# Interface mutations in a minibinder against an ASCH domain-containing protein

The target was an ASCH domain-containing protein from Eubacteriales.

Target sequence: MKAITIRQPWASLIVSLDQNGRPLKSVETRSWKTGYRGPLAIHAGKFRPDMFFMGMNGKKMDIFAEAGLHGDNDILNLPYGAVIGKVTLVDCLPLEELAGYALDTPRERAFGNWSPGRYGWILSNPILFEKPIPARGKQGIWDWAPEEM

Starting binder sequence: DEREELEEKFKNFVRAFLSDIEDDPTNLDEFEDEIIDLVDFFINFATYLKENFGSKTLPFEFDFGDKYDVRIEVSDDEDGGATAKQEIKEK

Folding the sequences together gives this model.
């Protein structure tokens, strides 16, 4: 299965649903585009951001709190160094084409960098695994083989 | 010395972040997203320092892999916020 390594808390947000059953983060913002479409395993990186909220804008902090991330302790309790779930990569578009449309919400903007010239990776069908599957991360889109059963 | 302890804690935070991305940089284009994130961390930290200790410029120099040196400089912008400037040099 193809995988991508993403730092927390973004990896968990991608595979998680809000109270209404909608993905918390369905647009992954990147400086580069991909032609890949299909299943994509989400690997959470090793970096544990223990100063994630320091100095952050209060309105942005409220968006994280509504997503269940109320402070740095919640961030540090997320899974790291593991494949934590999967999505379907359904499209990859310049962010300019998403601006002002349905996916351009305050929450999606808080969870990404929507600067001009960047790309939105549109993700659907998030699935959070019951248990993280330990794995070493790699750059870009990489081939992940789950452990044998 | 609260400020000095906080700056050291932030430097350790930056070192941990850089340790995560220094495994095998082959070119700087692959790290644009990481540098954007790093600049945001510096802006937020400088904002906190400004609000709690007064306005200060905060130049940090650090290694980025074996091949690059990075300098990030945060200063006040014209509207009272913070702005960041980065310089990247090959060793």
């Amino acid at each position: 299965m193809k995988a991508i390594t993403i730092r927390q808390p973004w990896a968990s947000l991608i595979v998680s649903l809000d109270q209404n059953g909608r993905p918390l983060k369905s647009v992954e913002t990147r400086s580069w585009k991909t032609g890949y479409r299909g299943p994509l395993a989400i690997h959470a990186g090793k970096f544990r951001p223990d100063m994630f909220f320091m100095g952050m804008n209060g309105k942005k902090m409220d968006i994280f709190a509504e997503a269940g991330l109320h402070g740095d302790n919640d961030i540090l309790n997320l899974p790291y160094g593991a494949v934590i779930g999967k999505v379907t990569l359904v499209d990859c578009l310049p962010l300019e084409e998403l601006a002002g449309y349905a996916l351009d919400t305050p929450r999606e903007r808080a969870f990404g960098n929507w600067s001009p010239g960047r790309y939105g990776w549109i993700l659907s069908n998030p699935i959070l695994f019951e248990k993280p599957i330990p794995a070493r991360g790699k750059q870009g889109i990489w081939d992940w083989a789950p452990e044998e059963m | 010395d609260e400020r000095e302890e906080l700056e050291e804690k932030f430097k350790n935070f930056v070192r941990a972040f850089l340790s995560d991305i220094e495994d095998d940089p082959t070119n700087l284009d692959e790290f644009e997203d990481e540098i954007i994130d790093l600049v945001d961390f510096f802006i937020n930290f400088a904002t906190y320092l400004k609000e709690n200790f007064g306005s200060k410029t905060l130049p940090f120099e650090f290694d980025f892999g074996d091949k690059y040196d990075v300098r990030i400089e945060v200063s006040d912008d014209e509207d009272g916020g913070a702005t960041a400037k980065q310089e990247i040099k090959e060793k």

All structures and binding effects described here were computed, not measured.

## The binder helices and the target surface around M51

The first mutant was L6Y+K9L+D33T. In binder helix 1, L6 lay against target M54 and K9 against target M51. In helix 2, D33 touched target R30, hydrogen-bonded to target S31 and formed a salt bridge with target R118. Predicted affinity fell sharply, and the starting design remained the incumbent, the best design so far. No reliable complex emerged. Losing the aspartate's charge was a plausible cause, although the helix 1 mutations may have shared the blame.

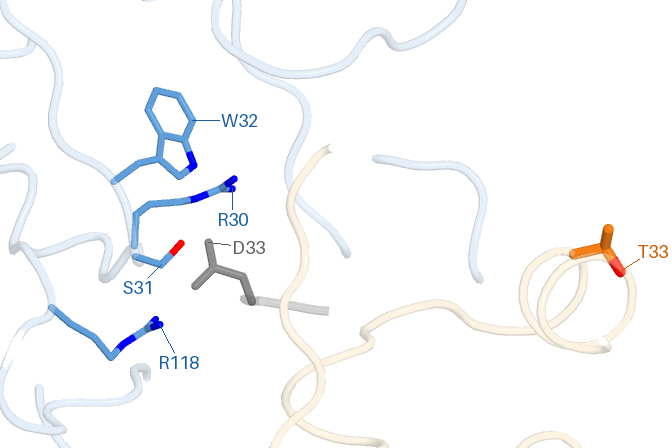
D33T overlaid on the incumbent's pose near target R30, S31, W32 and R118, with the old side chain gray, the new one orange and target residues blue. Each close-up shows one of several predicted models, with close polar atoms joined by dashes; the discussion ignores those that don't recur across predictions.

F13M+F17Q+Y48T replaced three aromatic binder residues. F13 rested on target F47, P49, D50 and M51, F17 on target R7 and F47, and Y48 on target M54 and G55. The result was a large fall in predicted affinity. The binder could not be placed with confidence, perhaps because too much nonpolar surface had been removed at once.

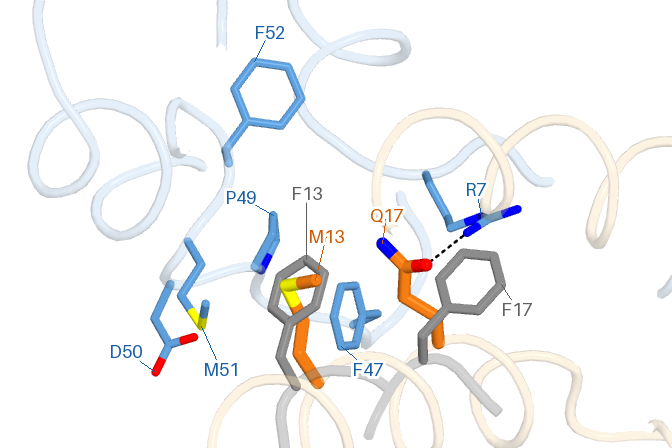
F13M+F17Q beside target R7, F47 and P49 to F52.

K9N+F13R altered two helix 1 neighbours that both touched target M51. Predicted affinity again dropped steeply. The binding geometry was left uncertain, but a charged arginine would probably be costly to bury in the largely hydrophobic site that F13 had occupied.

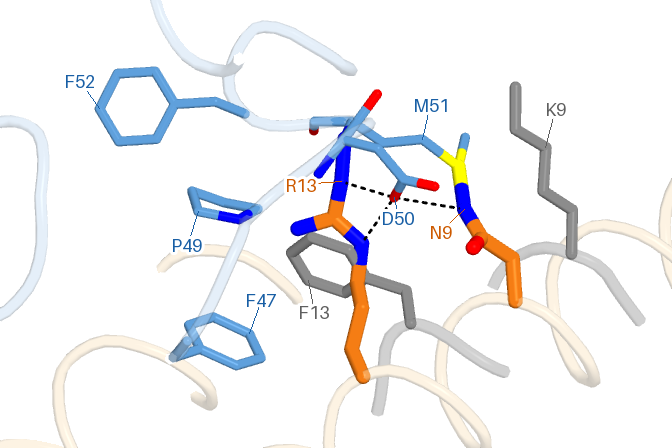
K9N+F13R with target F47 and P49 to F52.

In helix 2, E34N+F45P changed the glutamate paired with target R7 and a phenylalanine lying against target M54. This mutant fell far below the incumbent in predicted affinity and gave no dependable pose. Asparagine cannot form a salt bridge, and proline within a helix interrupts backbone hydrogen bonding, so either mutation could have been responsible.

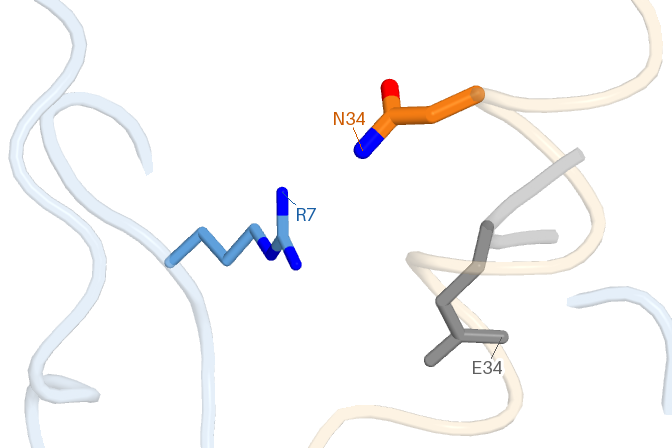
E34N next to target R7.

K9L+F13V put aliphatic side chains at the two binder positions facing target M51 and, for F13, target F47, P49 and D50. Predicted affinity fell heavily. With no trustworthy complex to inspect, one possibility was that hydrophobicity alone did not suffice: valine is much shorter than phenylalanine and less suited to a helix. The contribution of K9L could not be separated.

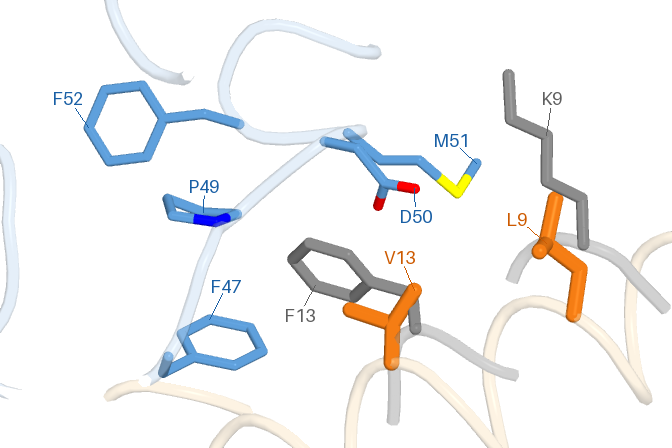
K9L+F13V superimposed on the incumbent's pose, with target F47 and P49 to F52.

K9R+D23E conserved the charge at both positions. Binder K9 touched target M51, whereas the loop residue D23 had no persistent partner. Predicted affinity rose, and the mutant became the incumbent. R9 kept the contact with target M51 and added a hydrogen bond to the backbone of target D50, while E23 remained unengaged. Arginine's longer reach and hydrogen-bonding guanidinium group offered the likelier explanation, although K9R was not tested alone.

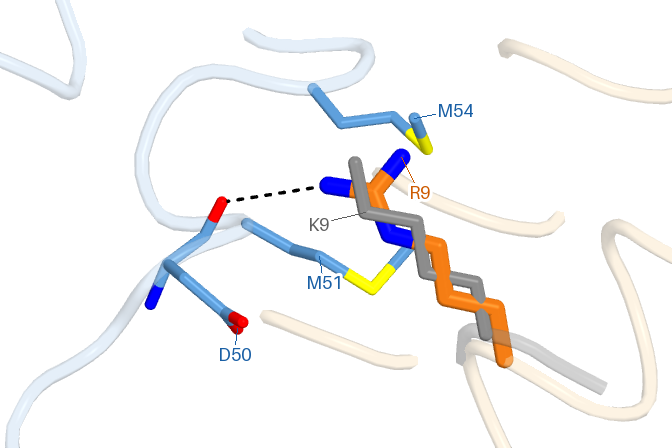
K9R with target D50, M51 and M54.

L6I+D63S combined a change to the leucine against target M54 with one in the binder's first strand, where D63 had no lasting target contact. A rise in predicted affinity followed, and both mutations were carried forward. I6 touched target M51 as well as M54, binder D29 gained contact with target S31, and S63 stayed out of the interface. Isoleucine may have fitted the methionines better, though an indirect effect of D63S remained possible.

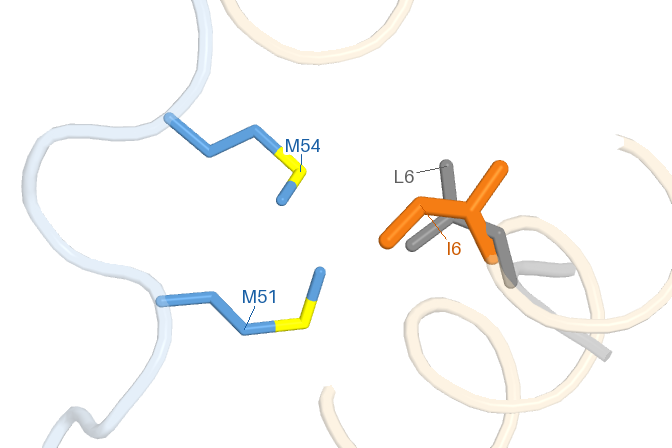
L6I beside target M51 and M54.

E34L+Y48L placed leucines where the binder had a salt bridge to target R7 and an aromatic contact with target M54. Predicted affinity fell by a wide margin. Each leucine still touched the same partner, but L34 could not balance the arginine's charge. Packing also shifted elsewhere: binder F10 gained target M54 as I6 lost it, and binder F17 lost target R7. The missing charge was a likely contributor, possibly compounded by the smaller side chain at position 48.

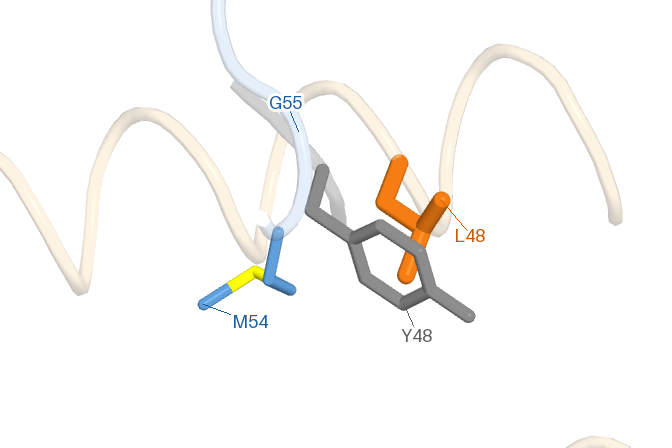
Y48L near target M54 and G55.

## The connecting loop and the polar contacts of helix 2

E22F+T26S lay in the loop between the binder helices, where E22 rested against target Q139 and T26 grazed it. The mutations lowered predicted affinity. Neither new side chain held a contact, and binder D29 parted from target S31 while binder D33 lost a hydrogen bond to target W32. These losses suggested that the loop helped to position the start of helix 2.

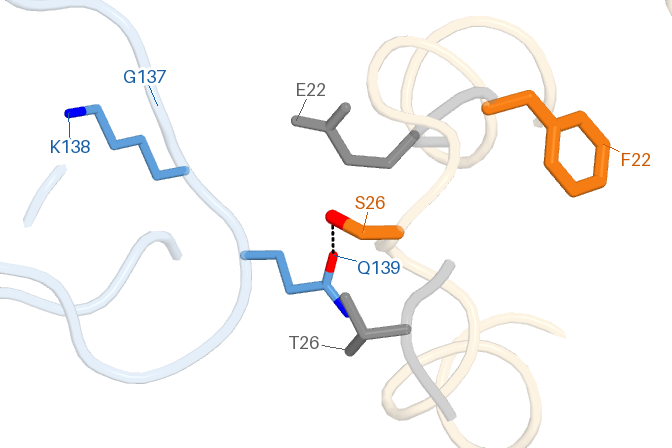
E22F+T26S with target G137, K138 and Q139.

F17H+D33N changed the binder ring lying on target R7 and F47, together with the aspartate that engaged target R30, S31, W32 and R118. A steep fall in predicted affinity resulted. H17 kept its partners and added a backbone hydrogen bond to target R7. N33 retained target R30 and the bond to the S31 backbone, but lost the other hydrogen bonds and the salt bridge. New loop contacts with target G137 to Q139 did not compensate. As with D33T, the loss of the carboxylate was implicated, though not in isolation.

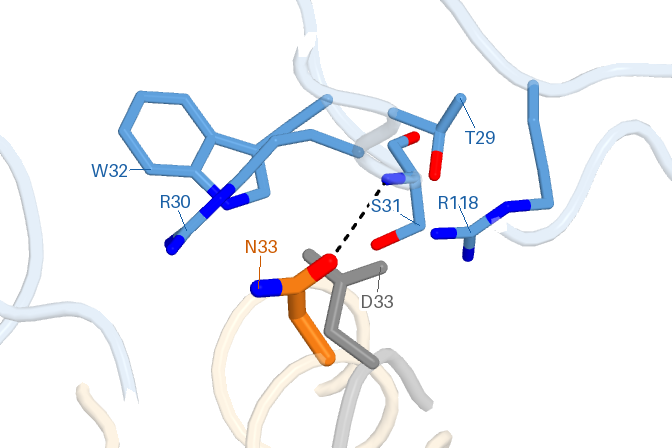
D33N among target T29, R30, S31, W32 and R118.

The next mutant was N27G+D29P+D37E. In the incumbent, N27 had no stable contact, D29 touched target S31 and W32, and D37 formed a salt bridge with target R7. Predicted affinity rose, making this the new incumbent. E37 preserved the salt bridge, packed against target R7 and hydrogen-bonded to target W10. P29 kept contact with target S31, G27 had no partner, and binder F13 lost target D50. Glutamate's extra methylene may have supplied useful reach, while glycine and proline may have suited the turn into helix 2. Their contributions could not be distinguished.

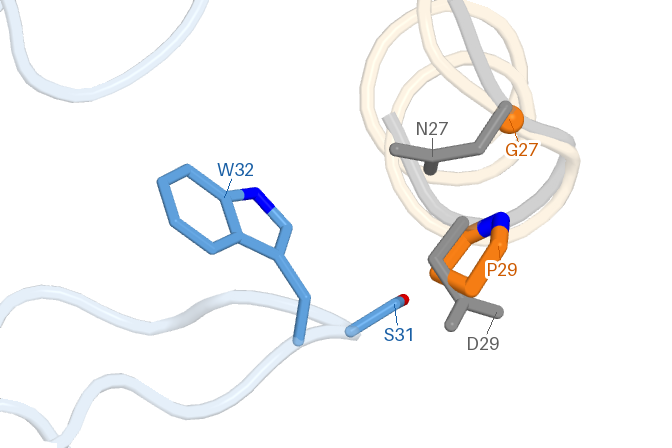
N27G+D29P near target S31 and W32.

D24Q+D40N neutralised two binder aspartates, of which D24 only brushed target Q139 and D40 had no regular partner. Predicted affinity was essentially unchanged, and the incumbent was retained. The amides were as peripheral as the acids had been, although binder F13 regained target D50 and binder E32 formed a hydrogen bond to target S31. Negative charge appeared to matter little at these positions.

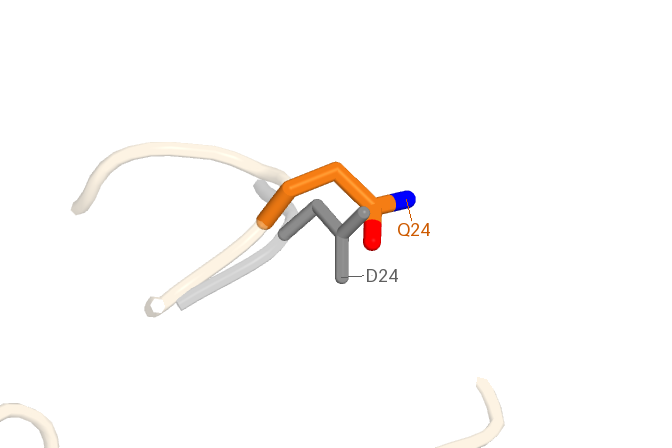
D24Q, with no target residue near enough to be shown.

E22K+D24Q+P25G altered the binder loop facing target Q139, which E22 contacted and D24 and P25 only skimmed. Here predicted affinity fell. K22 lost that contact, Q24 and G25 remained marginal, and the hydrogen bonds that the incumbent's T26 made to target Q139 disappeared. Since D24Q had been tolerated in the preceding mutant, the charge reversal or the added flexibility of glycine seemed the more probable cause.

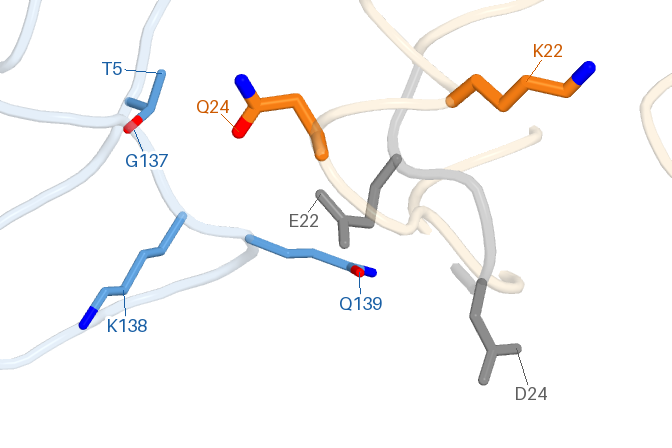
E22K+D24Q with target T5, G137, K138 and Q139.

## The target surface around R7 and F47, and the interface margins

In D20F+P29Y+E32T, the original binder D20 formed a salt bridge with target R7 and touched target F47. P29 lay against target S31, which E32 scarcely reached. Predicted affinity dropped sharply. Neither F20 nor T32 made a sustained contact, and Y29 met target W32 instead of S31. Binder T26 also lost a hydrogen bond to target Q139, and binder N44 lost target M56. Removing another acidic partner of target R7 probably contributed, as the new ring supplied no packing in exchange.

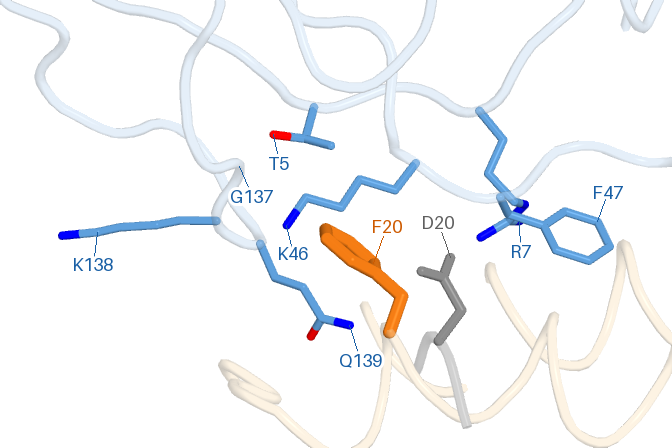
D20F with target T5, R7, K46, F47 and G137 to Q139.

I6V+A16G+I36A shortened three binder side chains: I6 against target M54, A16 at the edge of target F47, and I36 against target N113 and R118. Predicted affinity declined. V6 and G16 kept much the same contacts, but A36 only grazed target N113, and binder P29 lost target S31. Reduced packing at position 36 could have explained the fall, as could glycine's tendency to destabilise a helix.

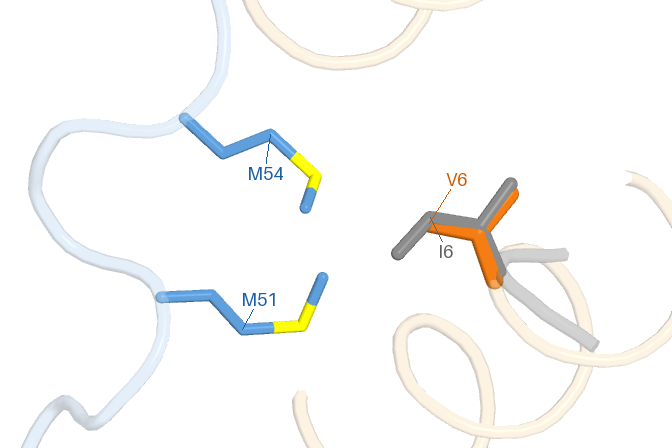
I6V beside target M51 and M54.

F10D+F17I replaced the helix 1 phenylalanines that touched target M51 and target R7 and F47, respectively. The fall in predicted affinity was large, and no convincing bound arrangement was found. Aspartate would be a poor partner for a methionine, and isoleucine lacks the flat face that F17 had offered, so both mutations may have done harm.

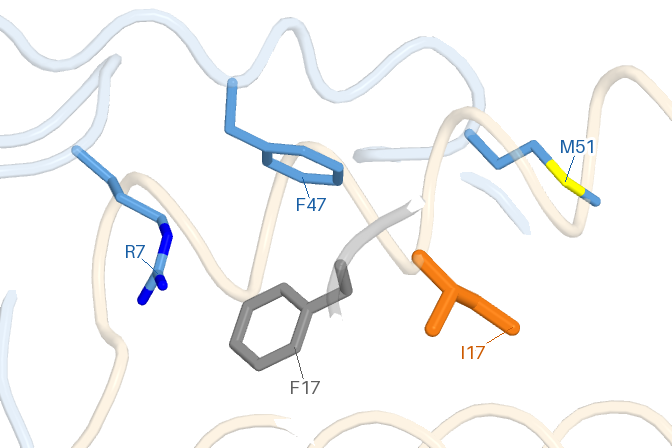
F17I overlaid on the incumbent's pose, with target R7, F47 and M51.

F13L+F17Q changed both binder rings on target F47, with F13 also touching target P49 and M51, and F17 target R7. Predicted affinity fell. L13 held target F47 and P49 but not M51, and binder R9 lost its hydrogen bond to target D50. Q17 kept its partners and added a backbone hydrogen bond to target R7, while binder A16 gained target F47. The loss was milder than in earlier F13 mutants, suggesting that leucine partly replaced the ring, although the incumbent and the accompanying mutations differed.

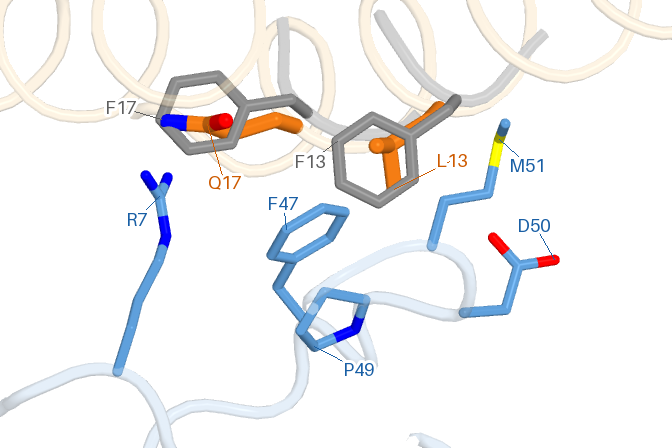
F13L+F17Q with target R7, F47, P49, D50 and M51.

I21E+E30I exchanged residue types between binder I21, which lightly touched target R7, and binder E30, which lay against target W32. Predicted affinity fell steeply. E21 only brushed target R7 and Q139, forming no salt bridge, and I30 met target Q139 instead of W32. Binder T26 lost its backbone hydrogen bond to target Q139, while binder P29 traded packing on target S31 for a backbone hydrogen bond. The loop may have been disturbed, but these contacts did not clearly explain so large a loss.

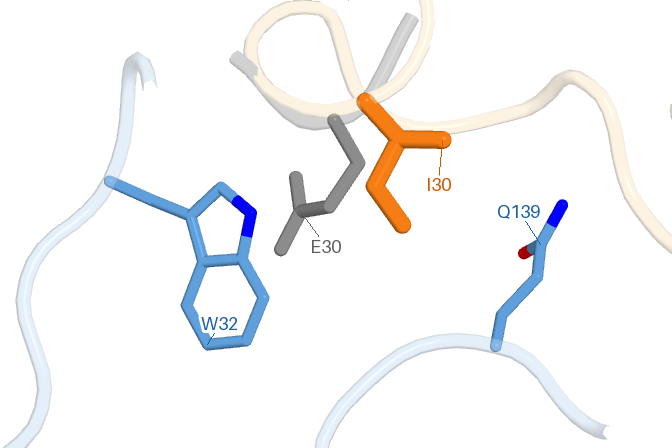
E30I with target W32 and Q139.

## The interface as a whole

The best design was the incumbent established by N27G+D29P+D37E. It carried L6I+K9R+D23E+N27G+D29P+D37E+D63S, had a confidently modelled interface, and stood far above the starting design in predicted affinity.

Final binder sequence: DEREEIEERFKNFVRAFLSDIEEDPTGLPEFEDEIIELVDFFINFATYLKENFGSKTLPFEFSFGDKYDVRIEVSDDEDGGATAKQEIKEK

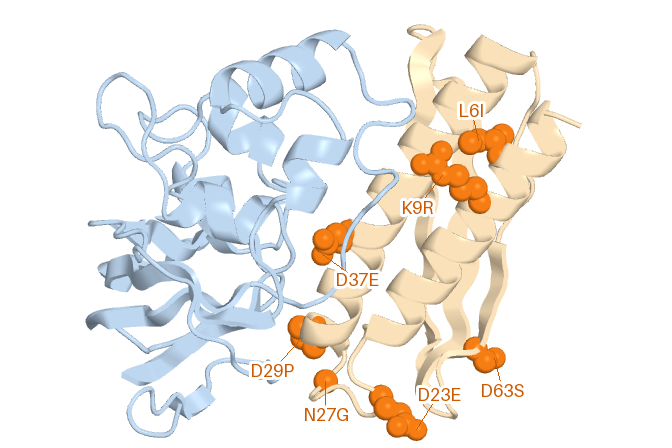
The final complex, with the target pale blue, the binder pale orange and side chains that differ from the start as orange spheres.

The predictions favoured a broad hydrophobic face against target F47, P49, M51, F52 and M54. Binder F10, F13 and F17 supplied it from helix 1, with isoleucine at position 6 and an arginine at position 9 that reached the backbone of target D50. Binder F41, F45 and Y48 completed it from helix 2, although F41 was never varied.

They also favoured well-placed acids: binder D20, E34 and E37 around target R7, with E37 reaching target W10, and binder D33 linking target S31, W32 and R118. Alongside these, the preferred binder kept a bulky I36 against target N113 and R118, E30 against target W32, and a loop presenting E22 and T26 to target Q139, followed by G27 and P29.

The changes to avoid, on these predictions, were shrinking or charging the aromatic positions, neutralising the salt-bridging acids, placing proline or glycine in mid-helix, and disturbing the loop's contacts. The peripheral binder acids D24 and D40 tolerated amides. Because every mutant combined several mutations, each of these single-position preferences remained an inference.